# Fitting a nanobody to a PadR-family regulator

An asparagine on one of the target's helices was the most distinctive residue of this site, because the starting nanobody held it through backbone hydrogen bonds from both CDR1 and CDR3. The target was a PadR N-terminal domain-containing transcription regulator from Bacillota. All structures here were modelled, and whether a change strengthened, weakened or maintained binding was decided by computation, not by measurement.

Target sequence: MPREQFQNLTEPMYYILISLIEERCGVDIMASVEEISKGRVKVGPGTLYALLGRFEKEGIIRETEVVGRKRSYIITNKGLEILKDEYNRLILLVEDGKSFLGGYNNGIGK

Starting nanobody: DVQLQASGGGSVQAGGSLRLSCVASQNLSGFGLVGWYRQVPGSQRERVALIVFDNPNYAGSVEGRFTISRDNAKNSIYLQMNNLKPEDSAVYYCRANDDHNYWGQGTQVTVSS

Predicted starting complex, target first:
Amino acid sequence: MPREQFQNLTEPMYYILISLIEERCGVDIMASVEEISKGRVKVGPGTLYALLGRFEKEGIIRETEVVGRKRSYIITNKGLEILKDEYNRLILLVEDGKSFLGGYNNGIGK
Amino acid sequence: DVQLQASGGGSVQAGGSLRLSCVASQNLSGFGLVGWYRQVPGSQRERVALIVFDNPNYAGSVEGRFTISRDNAKNSIYLQMNNLKPEDSAVYYCRANDDHNYWGQGTQVTVSS
Repeated sequence: MPREQFQNLTEPMYYILISLIEERCGVDIMASVEEISKGRVKVGPGTLYALLGRFEKEGIIRETEVVGRKRSYIITNKGLEILKDEYNRLILLVEDGKSFLGGYNNGIGK
Repeated sequence: DVQLQASGGGSVQAGGSLRLSCVASQNLSGFGLVGWYRQVPGSQRERVALIVFDNPNYAGSVEGRFTISRDNAKNSIYLQMNNLKPEDSAVYYCRANDDHNYWGQGTQVTVSS
């Protein structure tokens, strides 16, 4: 039997959760993801709403208000923990590669 | 539900200082995120400073001038604002988030040049 099942955040998931540190509706989430990632990550509506539904079911985000057909979301404490854990995982990956792949300038990499 | 009461706003000359306070109706220790936002009429509310768990972060326009802190024993969130500029004039709102997102009623800050 599997010892443990877990899932790292995909890149779109990571940026969606960062964008939901602020309360946002779907259109604003897509705009925020593109802005935070400096154009590197773009999320379409279909993918976005599938992920929002999954995040909501898992308690990672919650819906805050429904005005007509417009829904807004915000990250929960559970979502913040997942986001922090992923951030720390990424730091460890960078640190593991630092001695071989570290940058020049400022004398950081050796 | 949690109620947040913001205070400490007022009028000040450019270069001056103000300290905003936000008192919660119950213990804040379980809140993973607390912070301060501001809003100028006609614009969207913008982040000024947040504490996510133990890590503060600041909008670039206020970094080095503003300091956010929390005192869980007093159920309070603070914003120390130094070297104030006219562009800092706004209504300032405190925020606290656990699985629900709570906002204070706001306190007006007006900075004269």

With each chain numbered sequentially, that asparagine was Asn77, and its binder partners were Gly30, Gly32 and Asp98. Nearby, the binder's Phe53 lay against target Leu80, Glu81 and Lys84. The binder's Tyr37 and Arg95 engaged target Glu22, with Arg95 also bonding to the backbone of Ile21. Further CDR3 residues met the target's strands at Arg62, Ile74 and Ile75.

Each trial made one change to the best design so far, called the reference. Changes always refer to the binder.

## Trial 1: L33P

L33P, in CDR1, was predicted to impair binding. Leu33 had only grazed target Ile21 and Leu80, whereas proline packed against Leu80. Elsewhere, binder Arg47 gained a salt bridge to Glu22 and Asn97 a hydrogen bond to Arg62, but Arg95 lost its hold on Ile21 and Glu22, and Asn101 left Ile74. Proline's constrained backbone may have shifted the fit at too high a price.

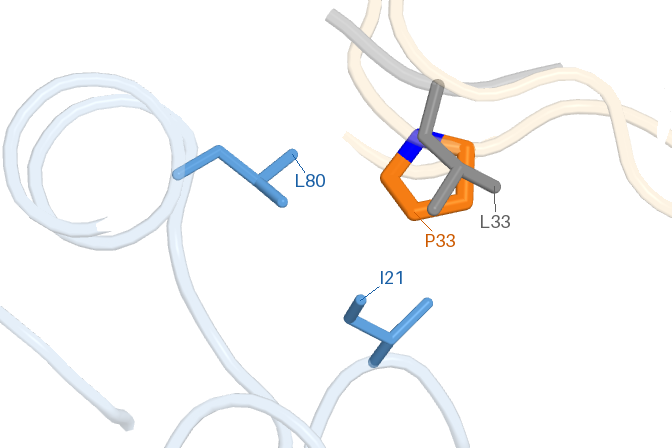
L33P beside target Ile21 and Leu80, with the old side chain in gray, the new one in orange and target residues in blue. The close-ups each come from a single predicted structure, whose polar contacts are dashed; the text goes by what most predictions agree on, which may be fewer bonds.

## Trial 2: V52R

With V52R, in CDR2, the modelled interface deteriorated sharply. Val52 had made glancing contact with target Leu80, and the arginine variant could not be placed reliably on the target. A long, charged side chain was probably a poor match for this nonpolar spot.

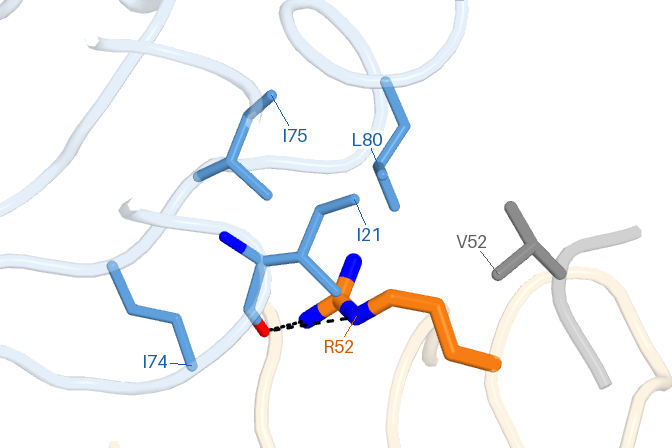
V52R with target Ile21, Ile74, Ile75 and Leu80.

## Trial 3: N101L

N101L, in CDR3, came out ahead in the prediction and became the reference. Asn101 had rested on target Ile74, while leucine lay against Glu23. Although glutamate ends in a charge, its stem is hydrocarbon, which may have offered leucine a suitable surface.

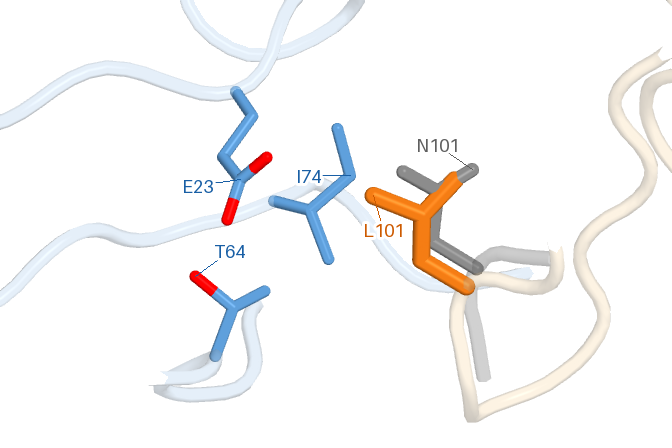
N101L with target Glu23, Thr64 and Ile74.

## Trial 4: F31V

F31V, in CDR1, left the score essentially unchanged and was not kept. Phenylalanine and valine both merely brushed target Asn77, so the ring seemed to add little there. Binder Leu101 lost its contact with Glu23 at no evident cost, a warning against treating that contact as the whole explanation for leucine's advantage.

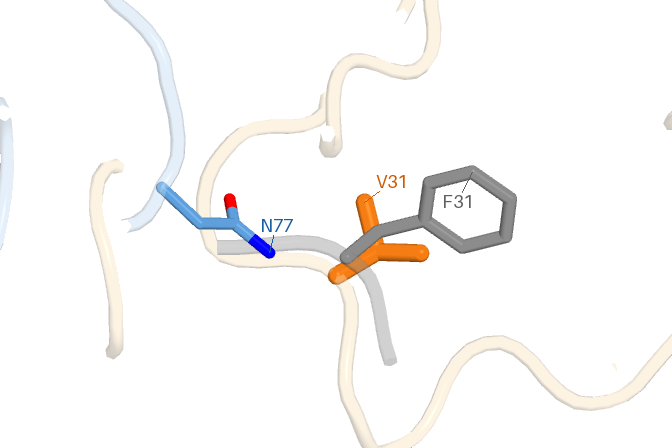
F31V beside target Asn77.

## Trial 5: L101I

L101I was inferior by the score, so leucine stayed. Isoleucine packed on target Ile74, as asparagine had, instead of on Glu23. The two isomers are similarly hydrophobic, but isoleucine branches closer to the backbone, which suggested that shape mattered at this CDR3 position.

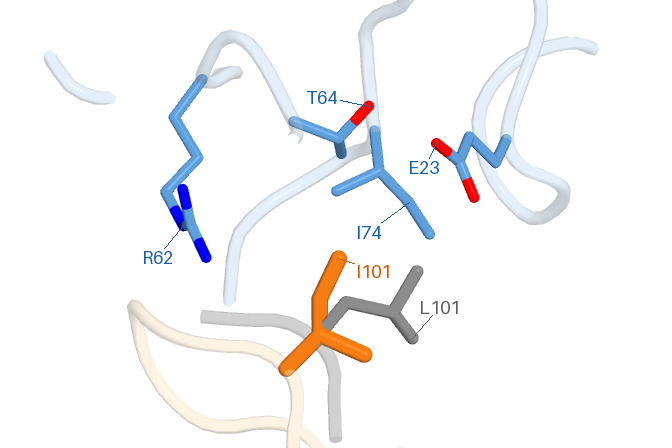
L101I with target Glu23, Arg62, Thr64 and Ile74.

## Trial 6: V52S

V52S came out far behind in the prediction. Valine's light touch on target Leu80 gave way to a complex with no dependable arrangement. Since small serine fared as poorly as large arginine, bulk alone could not be the problem, and the position more likely needed a nonpolar side chain.

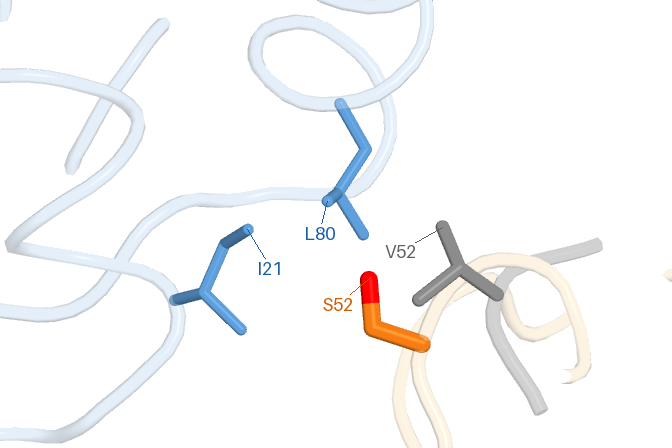
V52S with target Ile21 and Leu80.

## Trial 7: L50K

L50K, also in CDR2, was predicted to impair binding severely. Leu50 had sat at the edge of contact with target Ile21 and Glu22, and with lysine no convincing binding mode emerged. Lysine might seem a natural partner for Glu22, but placing a charge beside Ile21, or losing leucine's support within the nanobody, may have outweighed any attraction.

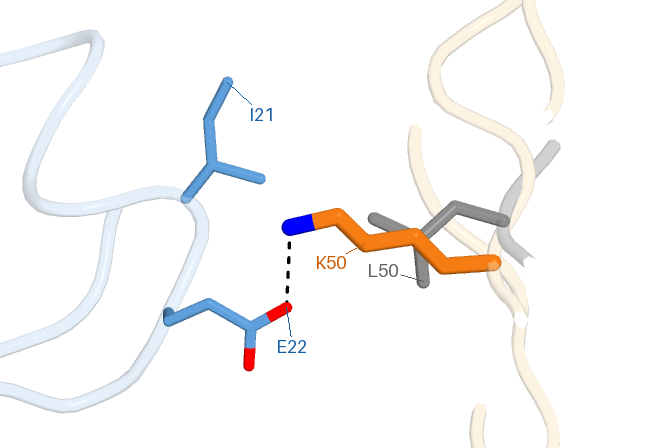
L50K with target Ile21 and Glu22.

## Trial 8: G32W

The modelled interface deteriorated greatly with G32W, in CDR1. Gly32 had bonded to target Asn77 through its backbone, while the tryptophan variant had no trustworthy placement from which to read contacts. Its broad double ring may have been hard to accommodate against this helix.

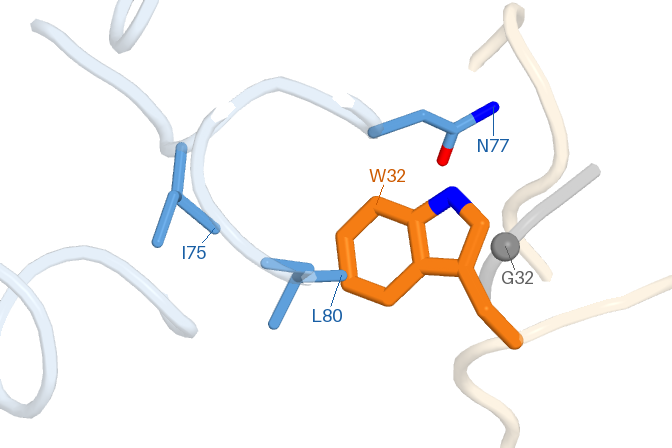
G32W with target Ile75, Asn77 and Leu80.

## Trial 9: F31H

F31H came out behind the reference in the prediction. Like phenylalanine, histidine scarcely met target Asn77. Binder Asn97 gained a backbone hydrogen bond to Asn77, and Leu101 lost Glu23, as it had harmlessly with F31V. These contacts did not explain the decline, though a more polar residue may have supported CDR1 less well.

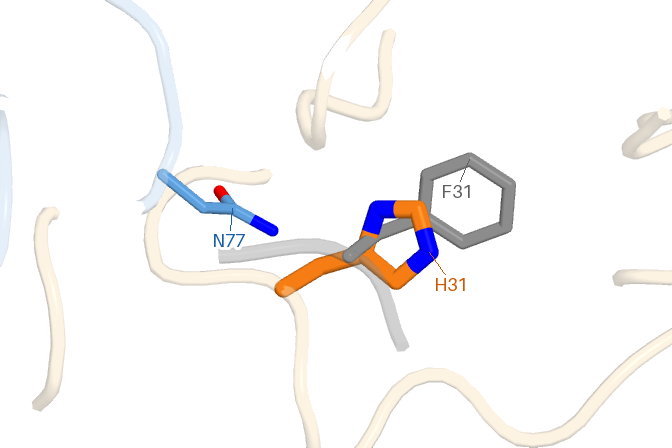
F31H beside target Asn77.

## Trial 10: G32S

G32S was level with the reference by the score, and glycine was retained. The backbone hydrogen bond to target Asn77 was replaced by faint contact with Asn77 and Leu80. Evidently the position could take a side chain, but serine seemed too short to gain much.

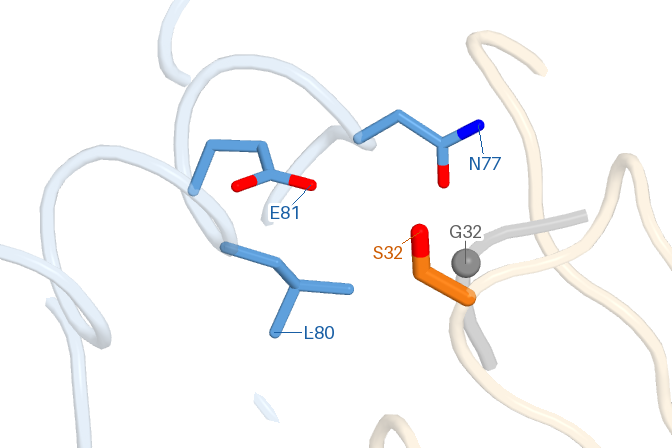
G32S with target Asn77, Leu80 and Glu81.

## Trial 11: H100W

Predicted binding held steady with H100W, in CDR3, which was not adopted. Histidine and tryptophan both packed on target Arg62. Flat rings can lie well against arginine, and the larger one found no additional partner.

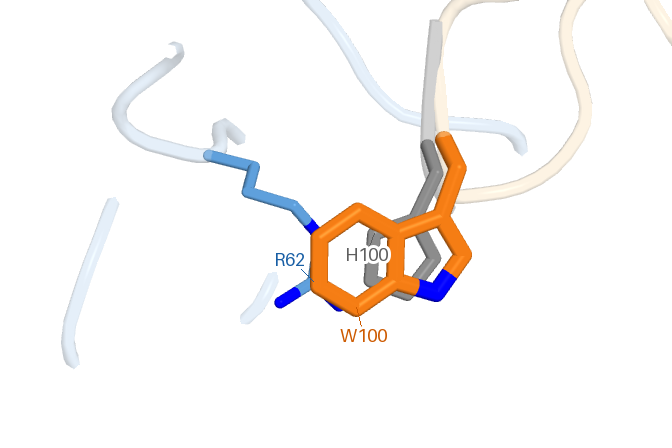
H100W beside target Arg62.

## Trial 12: G32Y

G32Y was predicted to improve binding and joined N101L in the reference. Where glycine had offered just its backbone to target Asn77, tyrosine packed along Asn77, Leu80 and Glu81 and hydrogen-bonded to Glu81. Binder Leu33 also settled against Ile21, although Tyr37 lost its packing on Glu22 and Arg95 its salt bridge.

A single ring tipped with a hydroxyl plausibly suited this helix, covering its surface while reaching a carboxylate. Serine lacked that reach, and tryptophan was wider and had no hydroxyl.

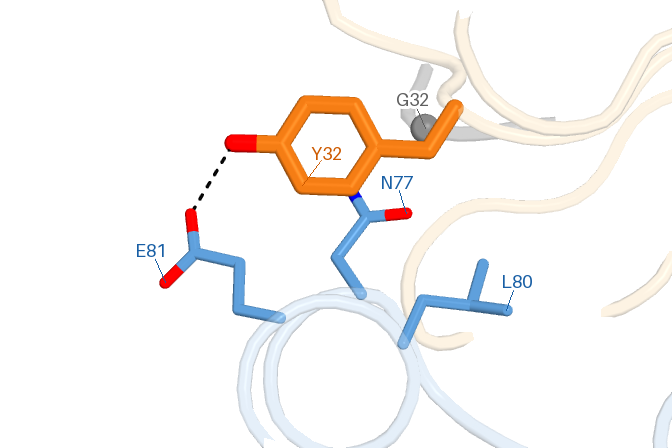
G32Y with target Asn77, Leu80 and Glu81.

## Trial 13: D98S

D98S, in CDR3, made no appreciable difference to the prediction and was set aside. Asp98 had formed a backbone-to-backbone hydrogen bond with target Asn77, whereas serine only skimmed Thr76 and Asn77. Binder Asn97 gained packing on Ile74, and Leu101 moved there from Glu23, perhaps offsetting the lost bond.

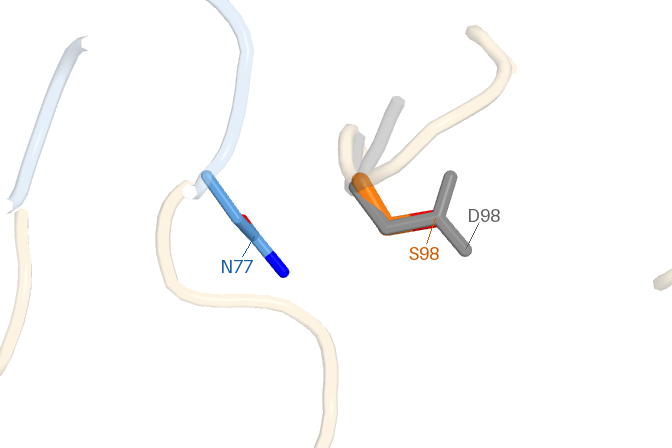
D98S beside target Asn77.

## Trial 14: V52I

V52I was superior by the score and was carried forward with N101L and G32Y. Valine had barely reached target Ile21 and Leu80, but isoleucine packed against Ile21. Its extra carbon probably filled the gap while preserving the nonpolar character that arginine and serine lacked.

Binder Tyr37 and Arg95 also recovered their packing and salt bridge with Glu22. In exchange, Tyr32 lost its packing on Leu80, Leu33 on Ile21 and Arg47 on Glu22.

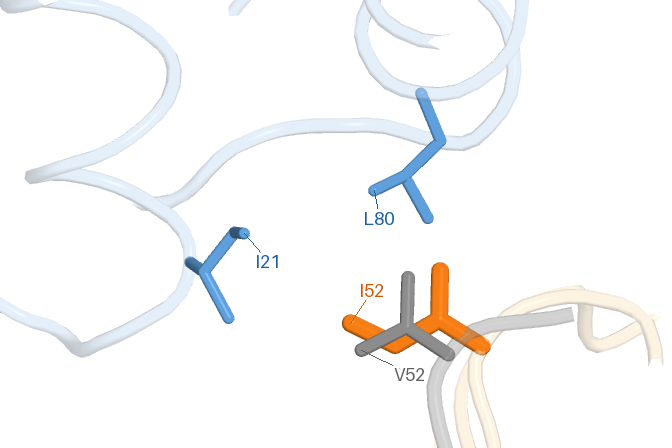
V52I with target Ile21 and Leu80.

## Trial 15: I52R

I52R fell far behind in the prediction, and isoleucine remained. Ile52 had rested on target Ile21, but with arginine the binder again had no credible placement. The changes accumulated since V52R had not made this position tolerant of arginine.

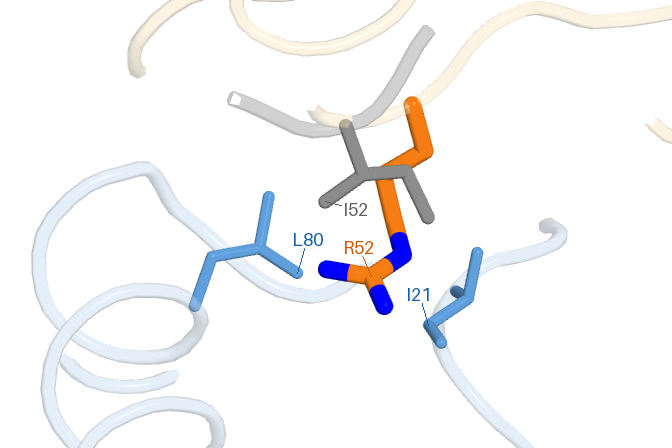
I52R with target Ile21 and Leu80.

## Trial 16: H100Y

The modelled interface was about as good with H100Y as without it, so histidine stayed. In this reference, His100 both packed on target Arg62 and hydrogen-bonded to it, and tyrosine did the same. Taken with H100W, this suggested that the identity of the ring mattered little.

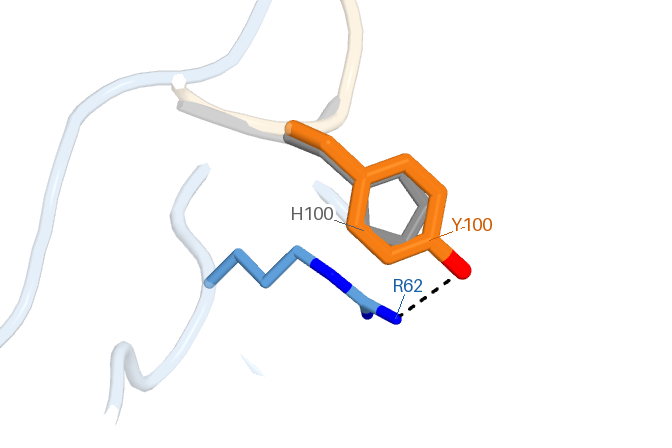
H100Y beside target Arg62.

## Trial 17: S29D

S29D, in CDR1, was neutral by the score and was not kept. Neither serine nor aspartate made a lasting contact with the target, so the added charge presumably faced solvent.

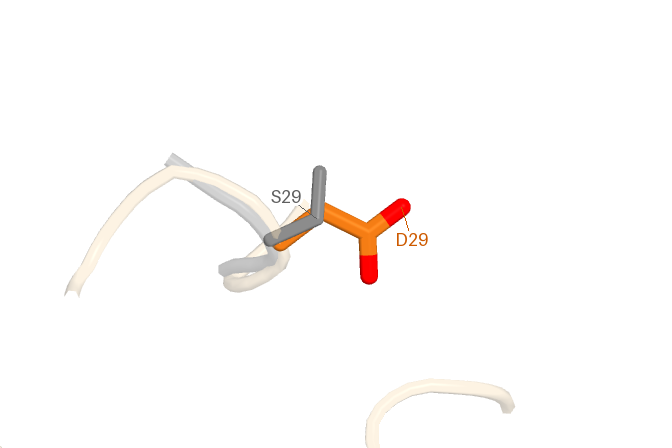
S29D, with no target residue close enough to be drawn.

## Trial 18: G30N

G30N, next along CDR1, left predicted binding much as it was, and the reference stood. Glycine and asparagine made the same backbone hydrogen bond to target Asn77. That bond needed no particular side-chain group, and the new amide added no contact.

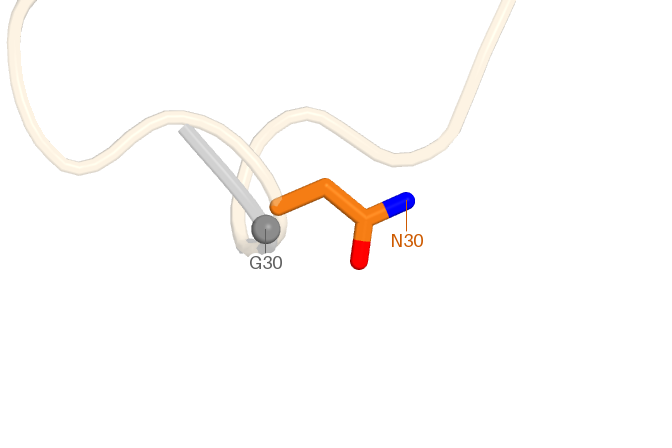
G30N, shown without target residues because none is close enough to be drawn.

## Trial 19: Y32T

Y32T was predicted to impair binding, so tyrosine was retained. In the reference, Tyr32 bonded to target Asn77 through its backbone, packed on Asn77 and Glu81, and hydrogen-bonded to Glu81. Threonine bonded to Asn77 and packed on Asn77 and Leu80, but lost Glu81 altogether. Binder Ile52 gained contact with Leu80, while Asp98 lost its backbone bond to Asn77. As with serine, a hydroxyl on a short side chain apparently could not stand in for tyrosine's reach.

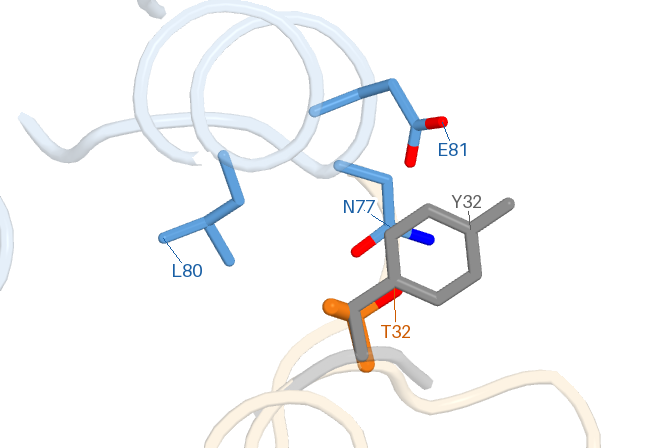
Y32T with target Asn77, Leu80 and Glu81.

## The final design

The best design combined G32Y, V52I and N101L. It came out far ahead of the starting nanobody in the prediction, and its interface was modelled with confidence.

Final sequence: DVQLQASGGGSVQAGGSLRLSCVASQNLSGFYLVGWYRQVPGSQRERVALIIFDNPNYAGSVEGRFTISRDNAKNSIYLQMNNLKPEDSAVYYCRANDDHLYWGQGTQVTVSS

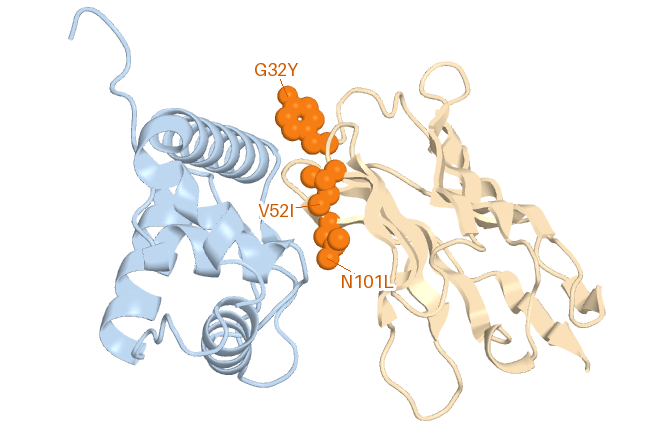
The whole final complex, with the target in pale blue, the binder in pale orange and the side chains that differ from the start as orange spheres.

## What this target wants from a binder

The predictions favored a binder that held target Asn77 through backbone bonds, here from positions 30, 32 and 98, and covered the helix around it. Tyrosine was the best residue tried at 32, reaching Glu81, while binder Leu33 met Leu80 and Phe53 lay across Leu80, Glu81 and Lys84. Near target Ile21, the models preferred branched, nonpolar side chains: isoleucine at 52 and leucine at 50.

Binder Tyr37 and Arg95 supplied polar partners for Glu22, and Asn97 bonded to the backbone of Ile75, although these positions and Phe53 were never varied. In CDR3, leucine was favored at 101 over asparagine and isoleucine, and each aromatic ring tried at 100 served equally against Arg62. Positions 29, 30 and 98 tolerated the changes tried, and 31 accepted valine.

The predictions argued most strongly against arginine or serine at 52, lysine at 50 and tryptophan at 32. They also disfavored proline at 33, histidine at 31 and shortening Tyr32 to threonine. Even a residue that hardly touched the target could be costly to replace, especially when a hydrophobic side chain near Ile21 and Leu80 gave way to a polar one.